# A minibinder for a Roadblock/LAMTOR2 domain

The target is a Roadblock/LAMTOR2 domain-containing protein from unclassified Deltaproteobacteria, and the sequence used may be one domain of it.

Target sequence: MDQETLRQVHNILHSIVRQGMGRVGFMLNQNGRLIAHVGSSPSFHPQARFSEMTEGEEGENVYMSGIEDRYIVGVVFGELVTMETVRDAVEAARPQLTQVLSPYLPR

The site is a largely hydrophobic stretch of β-sheet that includes Val24, Phe26, Leu28, Val62, Met64 and Ile72. It is bordered by a loop running from Gln30 to Leu34 and by the acidic loop residues Glu57, Glu58, Glu60 and Asp69.

Starting binder, 90 residues: SKLEQLEEMLENFREFVEENADDEEKEFINDVVREVKEMARKGKSAKEILEYIKREERELLATVDPSTRSLVIFIFALLKAIIIFAMRRS

The two are predicted to dock like this:
């Protein structure tokens, strides 16, 4: 996947996390490889950010949705956030995400 | 097949774990992956597999340092993602 597409995916994931009040946004391909991930902070890094996020968060949830059976977009969110809020943020971004990914989707 | 896709995704997940987790956490998570593969081969439902994964996640989170908990949560989120995607109802 080219750099411009990854940058656009990263920006869309960031928007999803902010709108959905999530902690982490991520995308996998159909083979389970992590393509992109973002935290609730611009400096997200798995080690650094997860230590800040884990205190008292045993009940964290994951929302997931497929894109054309080719990609998985996912959001990790805390107990105070409803799944409906996360789902709405993902669905609002789905058209843009599908458009950006269109060169890599089946015809 | 869906089982072949699941096993490929799980193997790629294990590669991610090898790069990001400490040896003790790797061993625990590898055992979880092995059991998930066995459950899938026996025809267990996605719900049963996800409940197993959630129990194992809770177990590991109870033992790791606070600085590691975020990584464990993310690693298990990826594993849950794989199960939900690979085993979704058609």
């Amino acid at each position: 996947m080219d750099q411009e597409t990854l940058r656009q995916v990263h920006n869309i994931l960031h928007s999803i996390v902010r709108q959905g009040m999530g902690r982490v946004g991520f995308m996998l391909n159909q083979n389970g490889r992590l393509i992109a991930h973002v935290g609730s902070s611009p400096s997200f890094h798995p080690q650094a950010r997860f230590s800040e996020m884990t205190e008292g968060e045993e009940g964290e949830n994951v929302y997931m949705s497929g894109i054309e059976d080719r990609y998985i977009v996912g959001v990790v969110f805390g107990e105070l956030v409803t799944m409906e809020t996360v789902r709405d943020a993902v669905e609002a971004a789905r058209p843009q995400l599908t458009q950006v990914l269109s060169p890599y989707l089946p015809r | 097949s869906k089982l072949e896709q699941l096993e490929e995704m799980l193997e790629n997940f294990r590669e991610f774990v090898e790069e990001n987790a400490d040896d003790e956490e790797k061993e625990f998570i590898n055992d979880v992956v092995r059991e998930v593969k066995e459950m899938a081969r026996k025809g267990k439902s996605a719900k049963e597999i996800l409940e197993y994964i959630k129990r194992e996640e809770r177990e590991l989170l109870a033992t790791v340092d606070p600085s590691t908990r975020s990584l464990v949560i993310f690693i298990f989120a990826l594993l849950k993602a794989i199960i939900i995607f690979a085993m979704r109802r058609s």

At the outset, binder helix 4 lies on the sheet and helix 1 follows the Gln30 loop. All structures and binding effects described here are computational estimates, and none has been checked by experiment. Each candidate is made from the current lead and compared with it.

## A binder loop and the sheet face

The first candidate, D22S, is predicted to bind about as well as the starting design. Binder position 22 lies in a loop and makes no steady target contact as either aspartate or serine, so its charge appears to matter little. The starting design remains the lead.

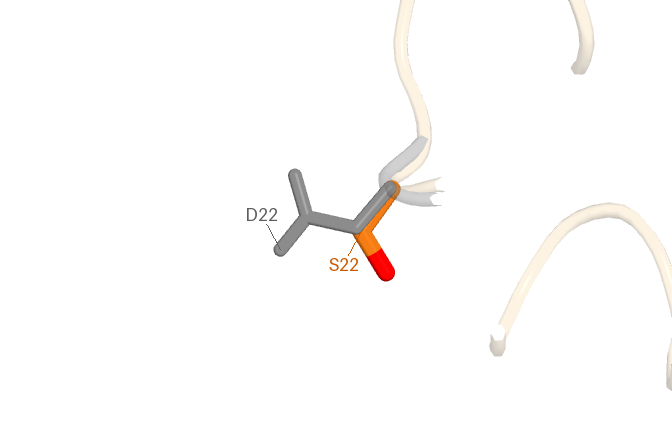
D22S, with the old binder overlaid on the new pose, the old side chain gray and the new one orange; target residues, blue in these close-ups, are too distant to appear. Dashes in these pictures mark polar contacts in a single prediction; only those that persist from model to model count as bonds in the text.

E8Q+L78E is predicted to bind much worse and is dropped. In the lead, binder Glu8 only grazes target Asn31, whereas Leu78 rests on target Phe26. The candidate cannot be placed reliably on the target. A carboxylate forced against an aromatic ring, away from water, is the likelier cause, although neither edit is tried alone.

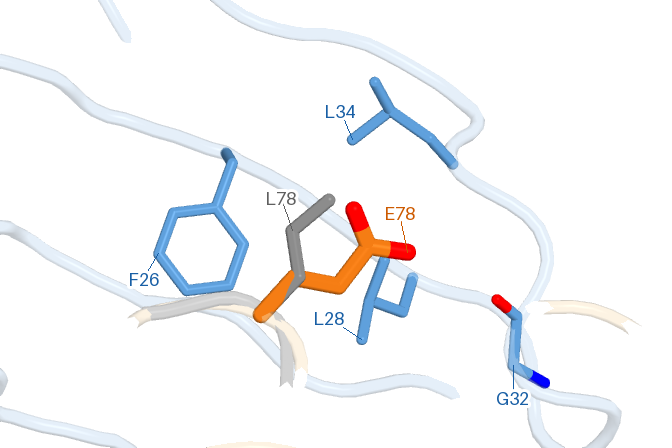
L78E, overlaid on the earlier pose, near target Phe26, Leu28, Gly32 and Leu34.

For F74Y+K80R+F85K, predicted binding is also much worse, and the lead stands. Binder Phe74 normally sits among target Val24, Phe26, Leu34 and His37, Phe85 covers target Ile72, and Lys80 brushes target Val62. No dependable pose emerges after the edits. The hydroxyl at 74 and the charge at 85 may each be hard to accommodate on nonpolar surface.

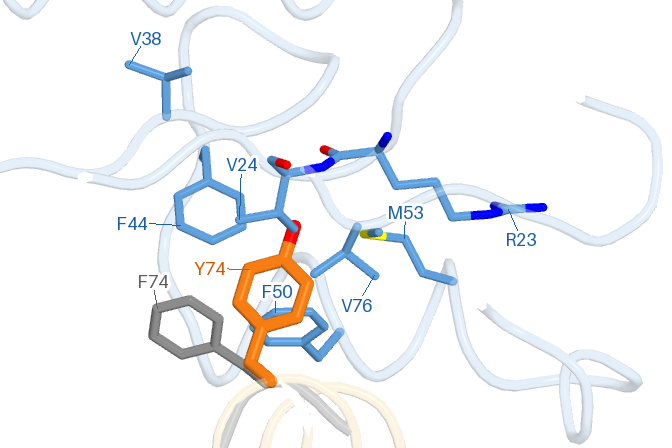
F74Y, overlaid on the earlier pose, with target residues including Arg23, Val24, Phe44 and Phe50.

## The middle of the sheet and the Arg33 rim

F16Y+A81V is predicted to bind much better and becomes the current lead. Binder Tyr16 lies against target Leu34, as the phenylalanine did. Ala81 reached only target Phe26, but Val81 also meets Met64 and Ile72, and a shift in pose brings binder Ala77 onto target Val62. Valine plausibly fills space that alanine left empty, though the tyrosine may share the credit.

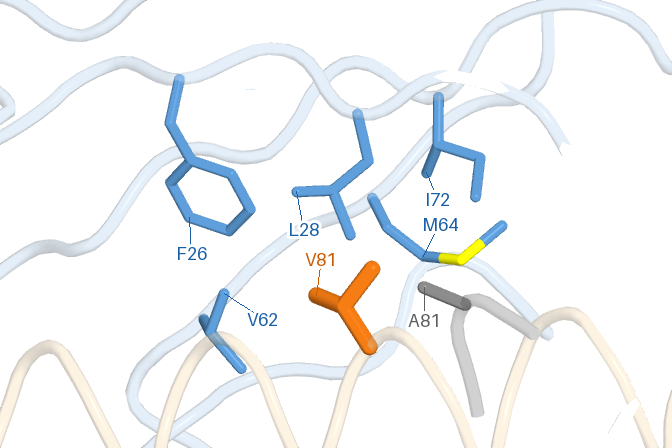
A81V among target Phe26, Leu28, Val62, Met64 and Ile72.

The next candidate, E15D+V81I+F85W, is predicted to bind much worse and is set aside. The shorter binder Asp15 loses the salt bridge that Glu15 made with target Arg33. Ile81 trades target Ile72 for Val62, and Trp85 trades target Asp69 for Gly66. As the pose moves, binder Gln5 loses its hydrogen bond to the target Gln30 backbone, and Ala77 leaves target Val62. The lost salt bridge and crowding at 81 are both credible causes.

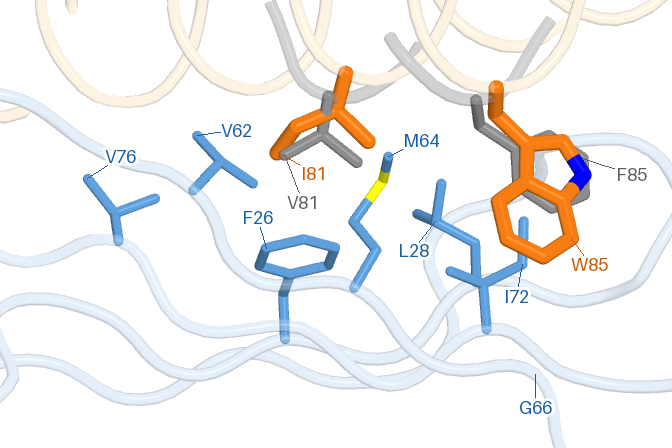
V81I and F85W with target residues including Phe26, Val62, Met64, Gly66 and Ile72.

With N12I+R88Y, the binder is predicted to bind much worse, so neither edit is kept. Binder Asn12 lies against target Arg33 and hydrogen-bonds to both that residue and the Asn31 backbone, while Arg88 has no lasting contact. The candidate has no reliable pose. An isoleucine side chain cannot form hydrogen bonds, which points to position 12 as the probable source of the loss.

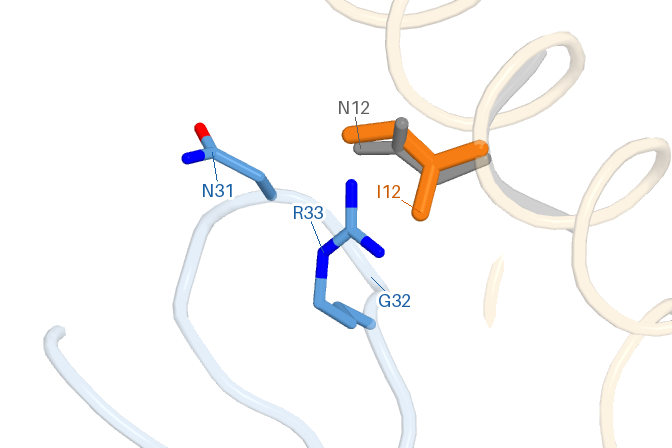
N12I beside target Asn31, Gly32 and Arg33.

## The two ends of helix 4

K80E+F85Y is predicted to bind much worse and is discarded. In the lead, binder Lys80 leans on target Val62, and Phe85 on target Met64, Asp69 and Ile72. The new arrangement is too uncertain to read contacts from. Reversing the charge at 80 may be unfavorable near an acidic border, and the tyrosine hydroxyl may lack a partner.

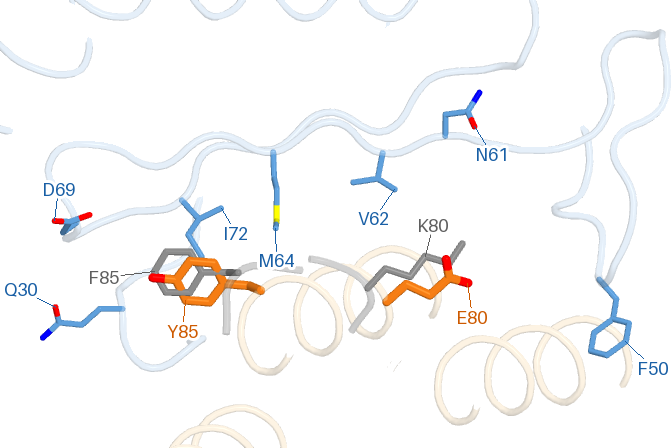
F85Y and K80E with target residues including Val62, Met64, Asp69 and Ile72.

On its own, K80L is predicted to bind much worse, leaving the lead unchanged. Binder Leu80 scarcely reaches target Val62, which the lysine lay against, and the pose shifts. Lysine's long, flexible chain may suit this spot by offering nonpolar contact while keeping its charge in water. The small change in contact does not fully explain so large a loss.

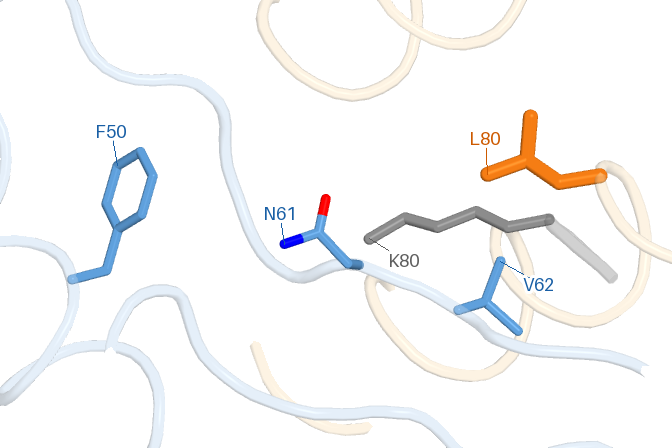
K80L near target Phe50, Asn61 and Val62.

S70G is predicted to bind better and is carried forward. Binder Ser70 sat against target Phe44. In the shifted pose, Gly70 instead makes a backbone-to-backbone hydrogen bond with target Pro42. Removing the side chain probably lets the main chains approach more closely, and here the gain belongs to a single edit.

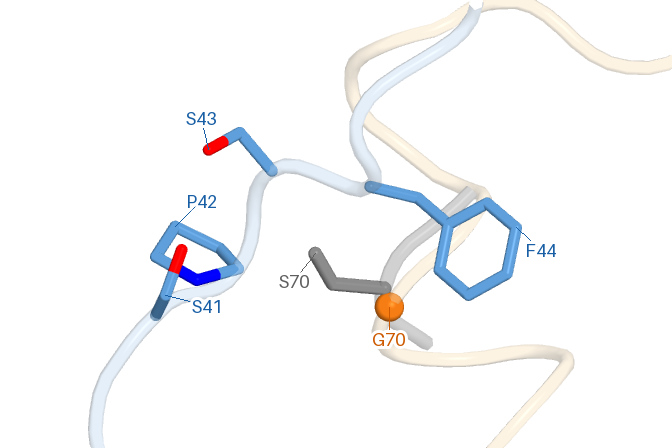
S70G beside target Ser41, Pro42, Ser43 and Phe44.

## The Gln30 loop and the Met64 edge

The candidate M9K+F85L is predicted to bind much worse and goes no further. Binder Met9 in the lead lies along target Gln30, Asn31 and Gly32, and Phe85 spans target Gln30, Met64, Asp69 and Ile72. The candidate cannot be positioned with any certainty. Lysine may bring a charge too close to the loop, while leucine offers less surface than an aromatic ring.

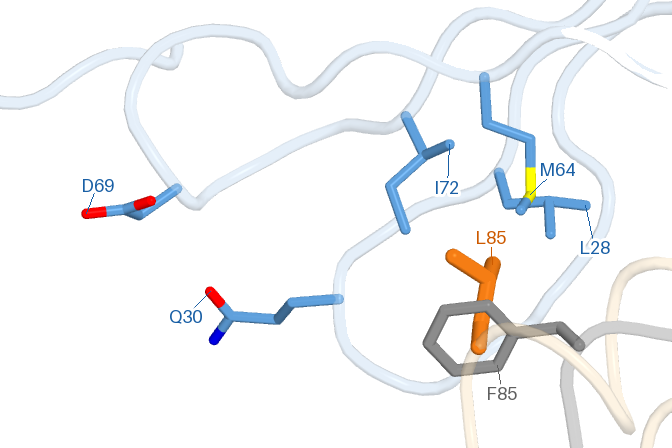
F85L with target Leu28, Gln30, Met64, Asp69 and Ile72.

Better binding is predicted for E8T+I84T, which takes over as the current lead. Binder position 8 still contacts target Asn31, and position 84 still contacts target Met64, though the pose adjusts. Evidently a small polar residue can serve at both places, but the unchanged partners do not explain the gain or show which edit supplies it.

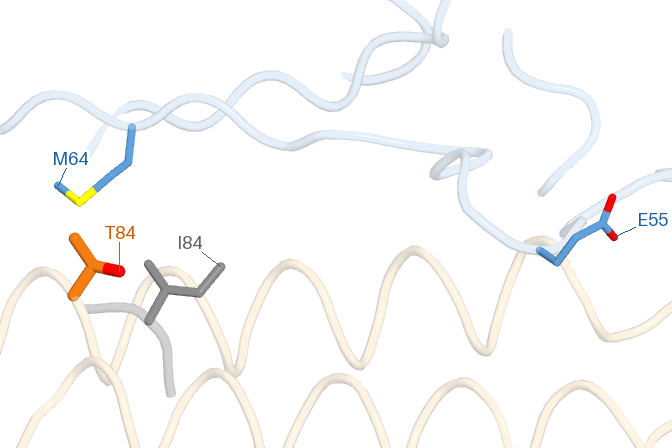
I84T near target Glu55 and Met64.

I73V+I82V+F85Q is predicted to bind much worse and is not retained. Binder Val73 keeps the contacts with target Phe50 and Glu60, but Val82 gives up a marginal one with target Leu28. Gln85 stays on target Met64 and Ile72 and loses Asp69. The pose shifts, and binder Met9 leaves target Gln30. Each edit removes nonpolar surface, so looser packing is a reasonable explanation.

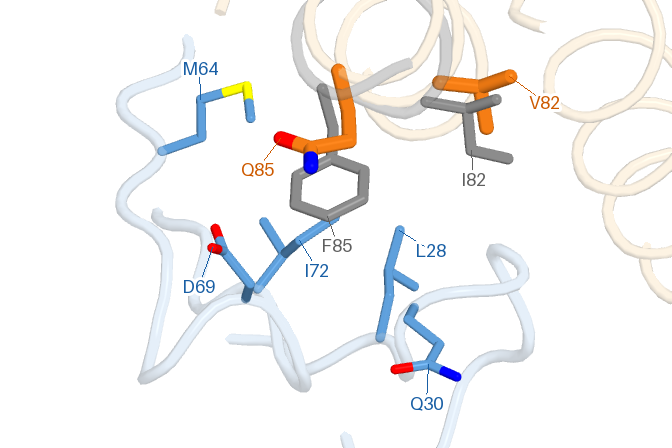
F85Q and I82V with target Leu28, Gln30, Met64, Asp69 and Ile72.

N12Y+A77E+K80M is likewise predicted to bind much worse, and the lead is unchanged. The edits replace binder Asn12, with its hydrogen bonds to target Asn31 and Arg33, along with Ala77 and Lys80, which both rest on target Val62. No trustworthy pose results. Tyrosine is unlikely to reproduce asparagine's short-range bonds, and glutamate puts a charge against the hydrophobic sheet, but these effects cannot be separated.

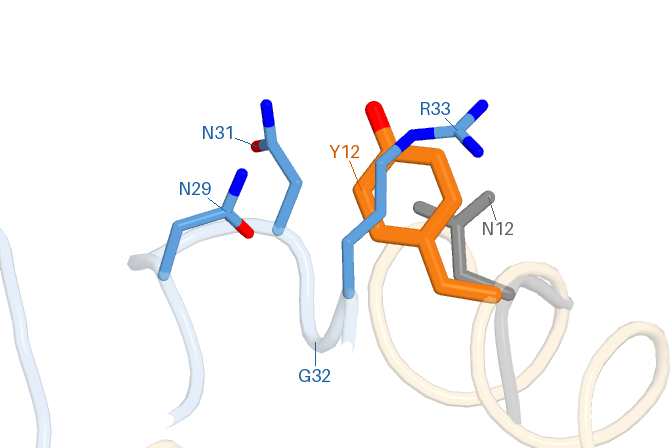
N12Y, overlaid on the earlier pose, beside target Asn29, Asn31, Gly32 and Arg33.

## Packing around target Phe26

The candidate F74L+L78M+F85W is predicted to bind better and becomes the current lead. Binder Leu74 keeps target Phe26 and His37 but gives up Val24, Leu34 and Phe44. Met78 extends beyond target Phe26 to Leu28 and Leu34, and Trp85 adds target Gly66 to its neighbors Met64, Asp69 and Ile72. Elsewhere, binder Ala77 gains target Phe26, Val81 and Ile82 settle on target Leu28, and Lys80 leaves target Val62.

Bulk seems to be redistributed so that the helix fits the sheet more evenly, though no edit is isolated. Trp85 also appeared in a candidate predicted to bind much worse, which suggests that the accompanying edits matter.

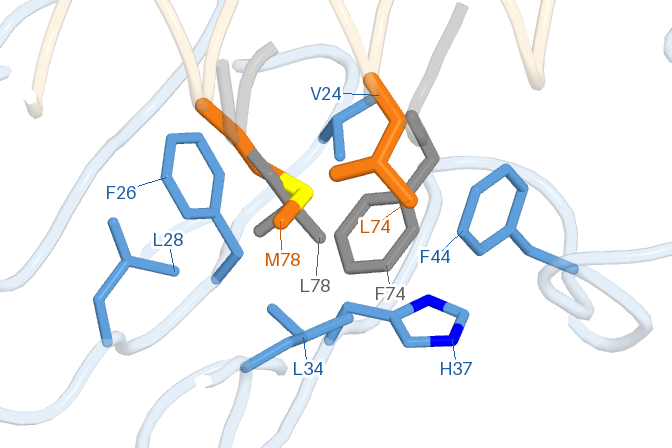
F74L and L78M with target Val24, Phe26, Leu28, Leu34, His37 and Phe44.

S67M+A77L is predicted to bind much worse and is dropped. Binder position 67 has no steady contact before or after. Leu77 keeps target Phe26 but swaps Val62 for Val76, and the pose shifts. Binder Leu74 and Met78 both come off target Phe26, and Gln5 loses its bond to target Gln30, although binder Arg89 gains a salt bridge with target Asp69. The larger residue at 77 probably props the helix away from the sheet.

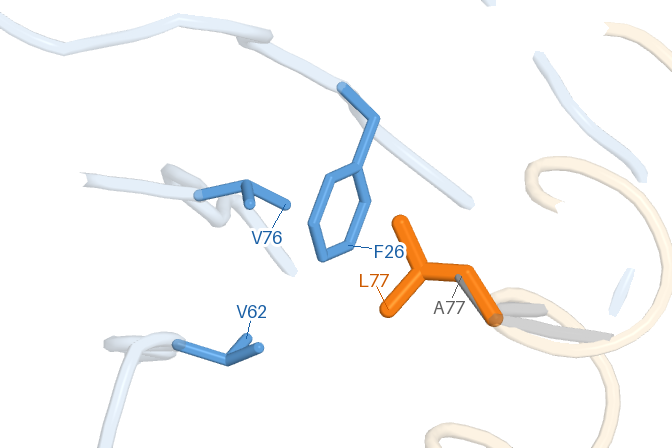
A77L, with the old binder overlaid on the new pose, near target Phe26, Val62 and Val76.

For S67M+I73R+V81I, predicted binding is worse, and the lead stays. Binder Met67 again finds no steady partner. Arg73 replaces the isoleucine's contact with target Val76 with a salt bridge to target Glu60, but also approaches the like-charged target Arg23. Binder Glu57, in turn, comes near target Glu60. Ile81 gains target Val62 while losing Leu28 and Ile72, and binder Gln5 and Ile82 lose their holds on target Gln30 and Leu28. Charge repulsion and a poorer fit at 81 may together outweigh the new salt bridge.

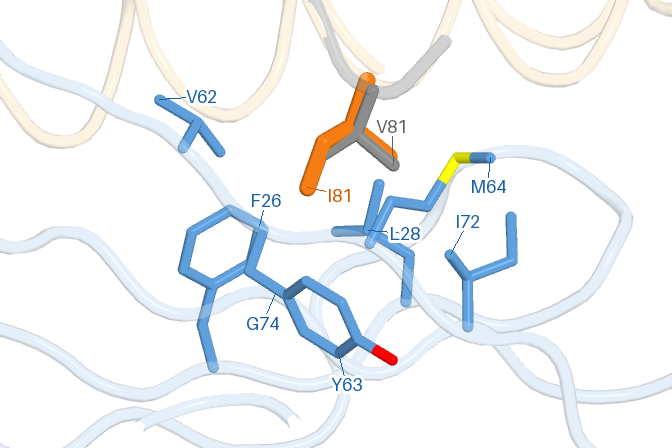
V81I with target residues including Phe26, Leu28, Val62, Met64 and Ile72.

## The final design and the target's preferences

The best design overall is the lead produced by F74L+L78M+F85W, which also carries F16Y+A81V, S70G and E8T+I84T. It is predicted to bind much better than the starting design, and its interface is modeled with confidence.

Final sequence: SKLEQLETMLENFREYVEENADDEEKEFINDVVREVKEMARKGKSAKEILEYIKREERELLATVDPSTRGLVILIFAMLKVIITWAMRRS

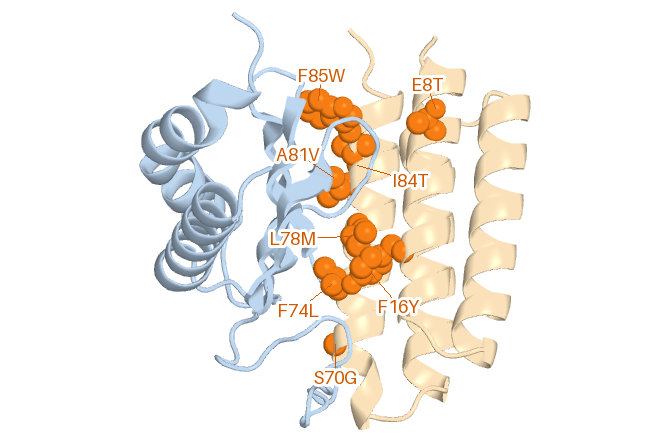
The final complex, with the target pale blue, the binder pale orange and the side chains that differ from the start shown as orange spheres.

The predictions favor a closely fitted nonpolar face on binder helix 4, covering target Phe26, Leu28, Val62, Met64 and Ile72. This means a small residue at 77, valine at 81, and leucine and methionine at 74 and 78, flanked by Ile73 and Ile82. Position 85 does best with a large aromatic side chain, phenylalanine or tryptophan. Glycine is favored over serine at 70 and lysine over leucine at 80, while threonine suits 8 and 84 when introduced together.

At the rim, the modeled interface relies on polar side chains of the right length. Binder Gln5 bonds to the target Gln30 backbone, Asn12 to target Asn31 and Arg33, and Glu15 pairs with Arg33, while binder Met9 and Tyr16 cover the same loop. Binder Arg58 and Arg69 form salt bridges with target Glu58 and Glu57, respectively, though neither is probed by an edit.

With the caution that most edits are tried in groups, the predictions argue against charges facing the hydrophobic sheet, side chains larger than alanine at 77 or valine at 81, smaller or more polar residues at 85, and any edit that gives up the bonds to target Asn31 and Arg33.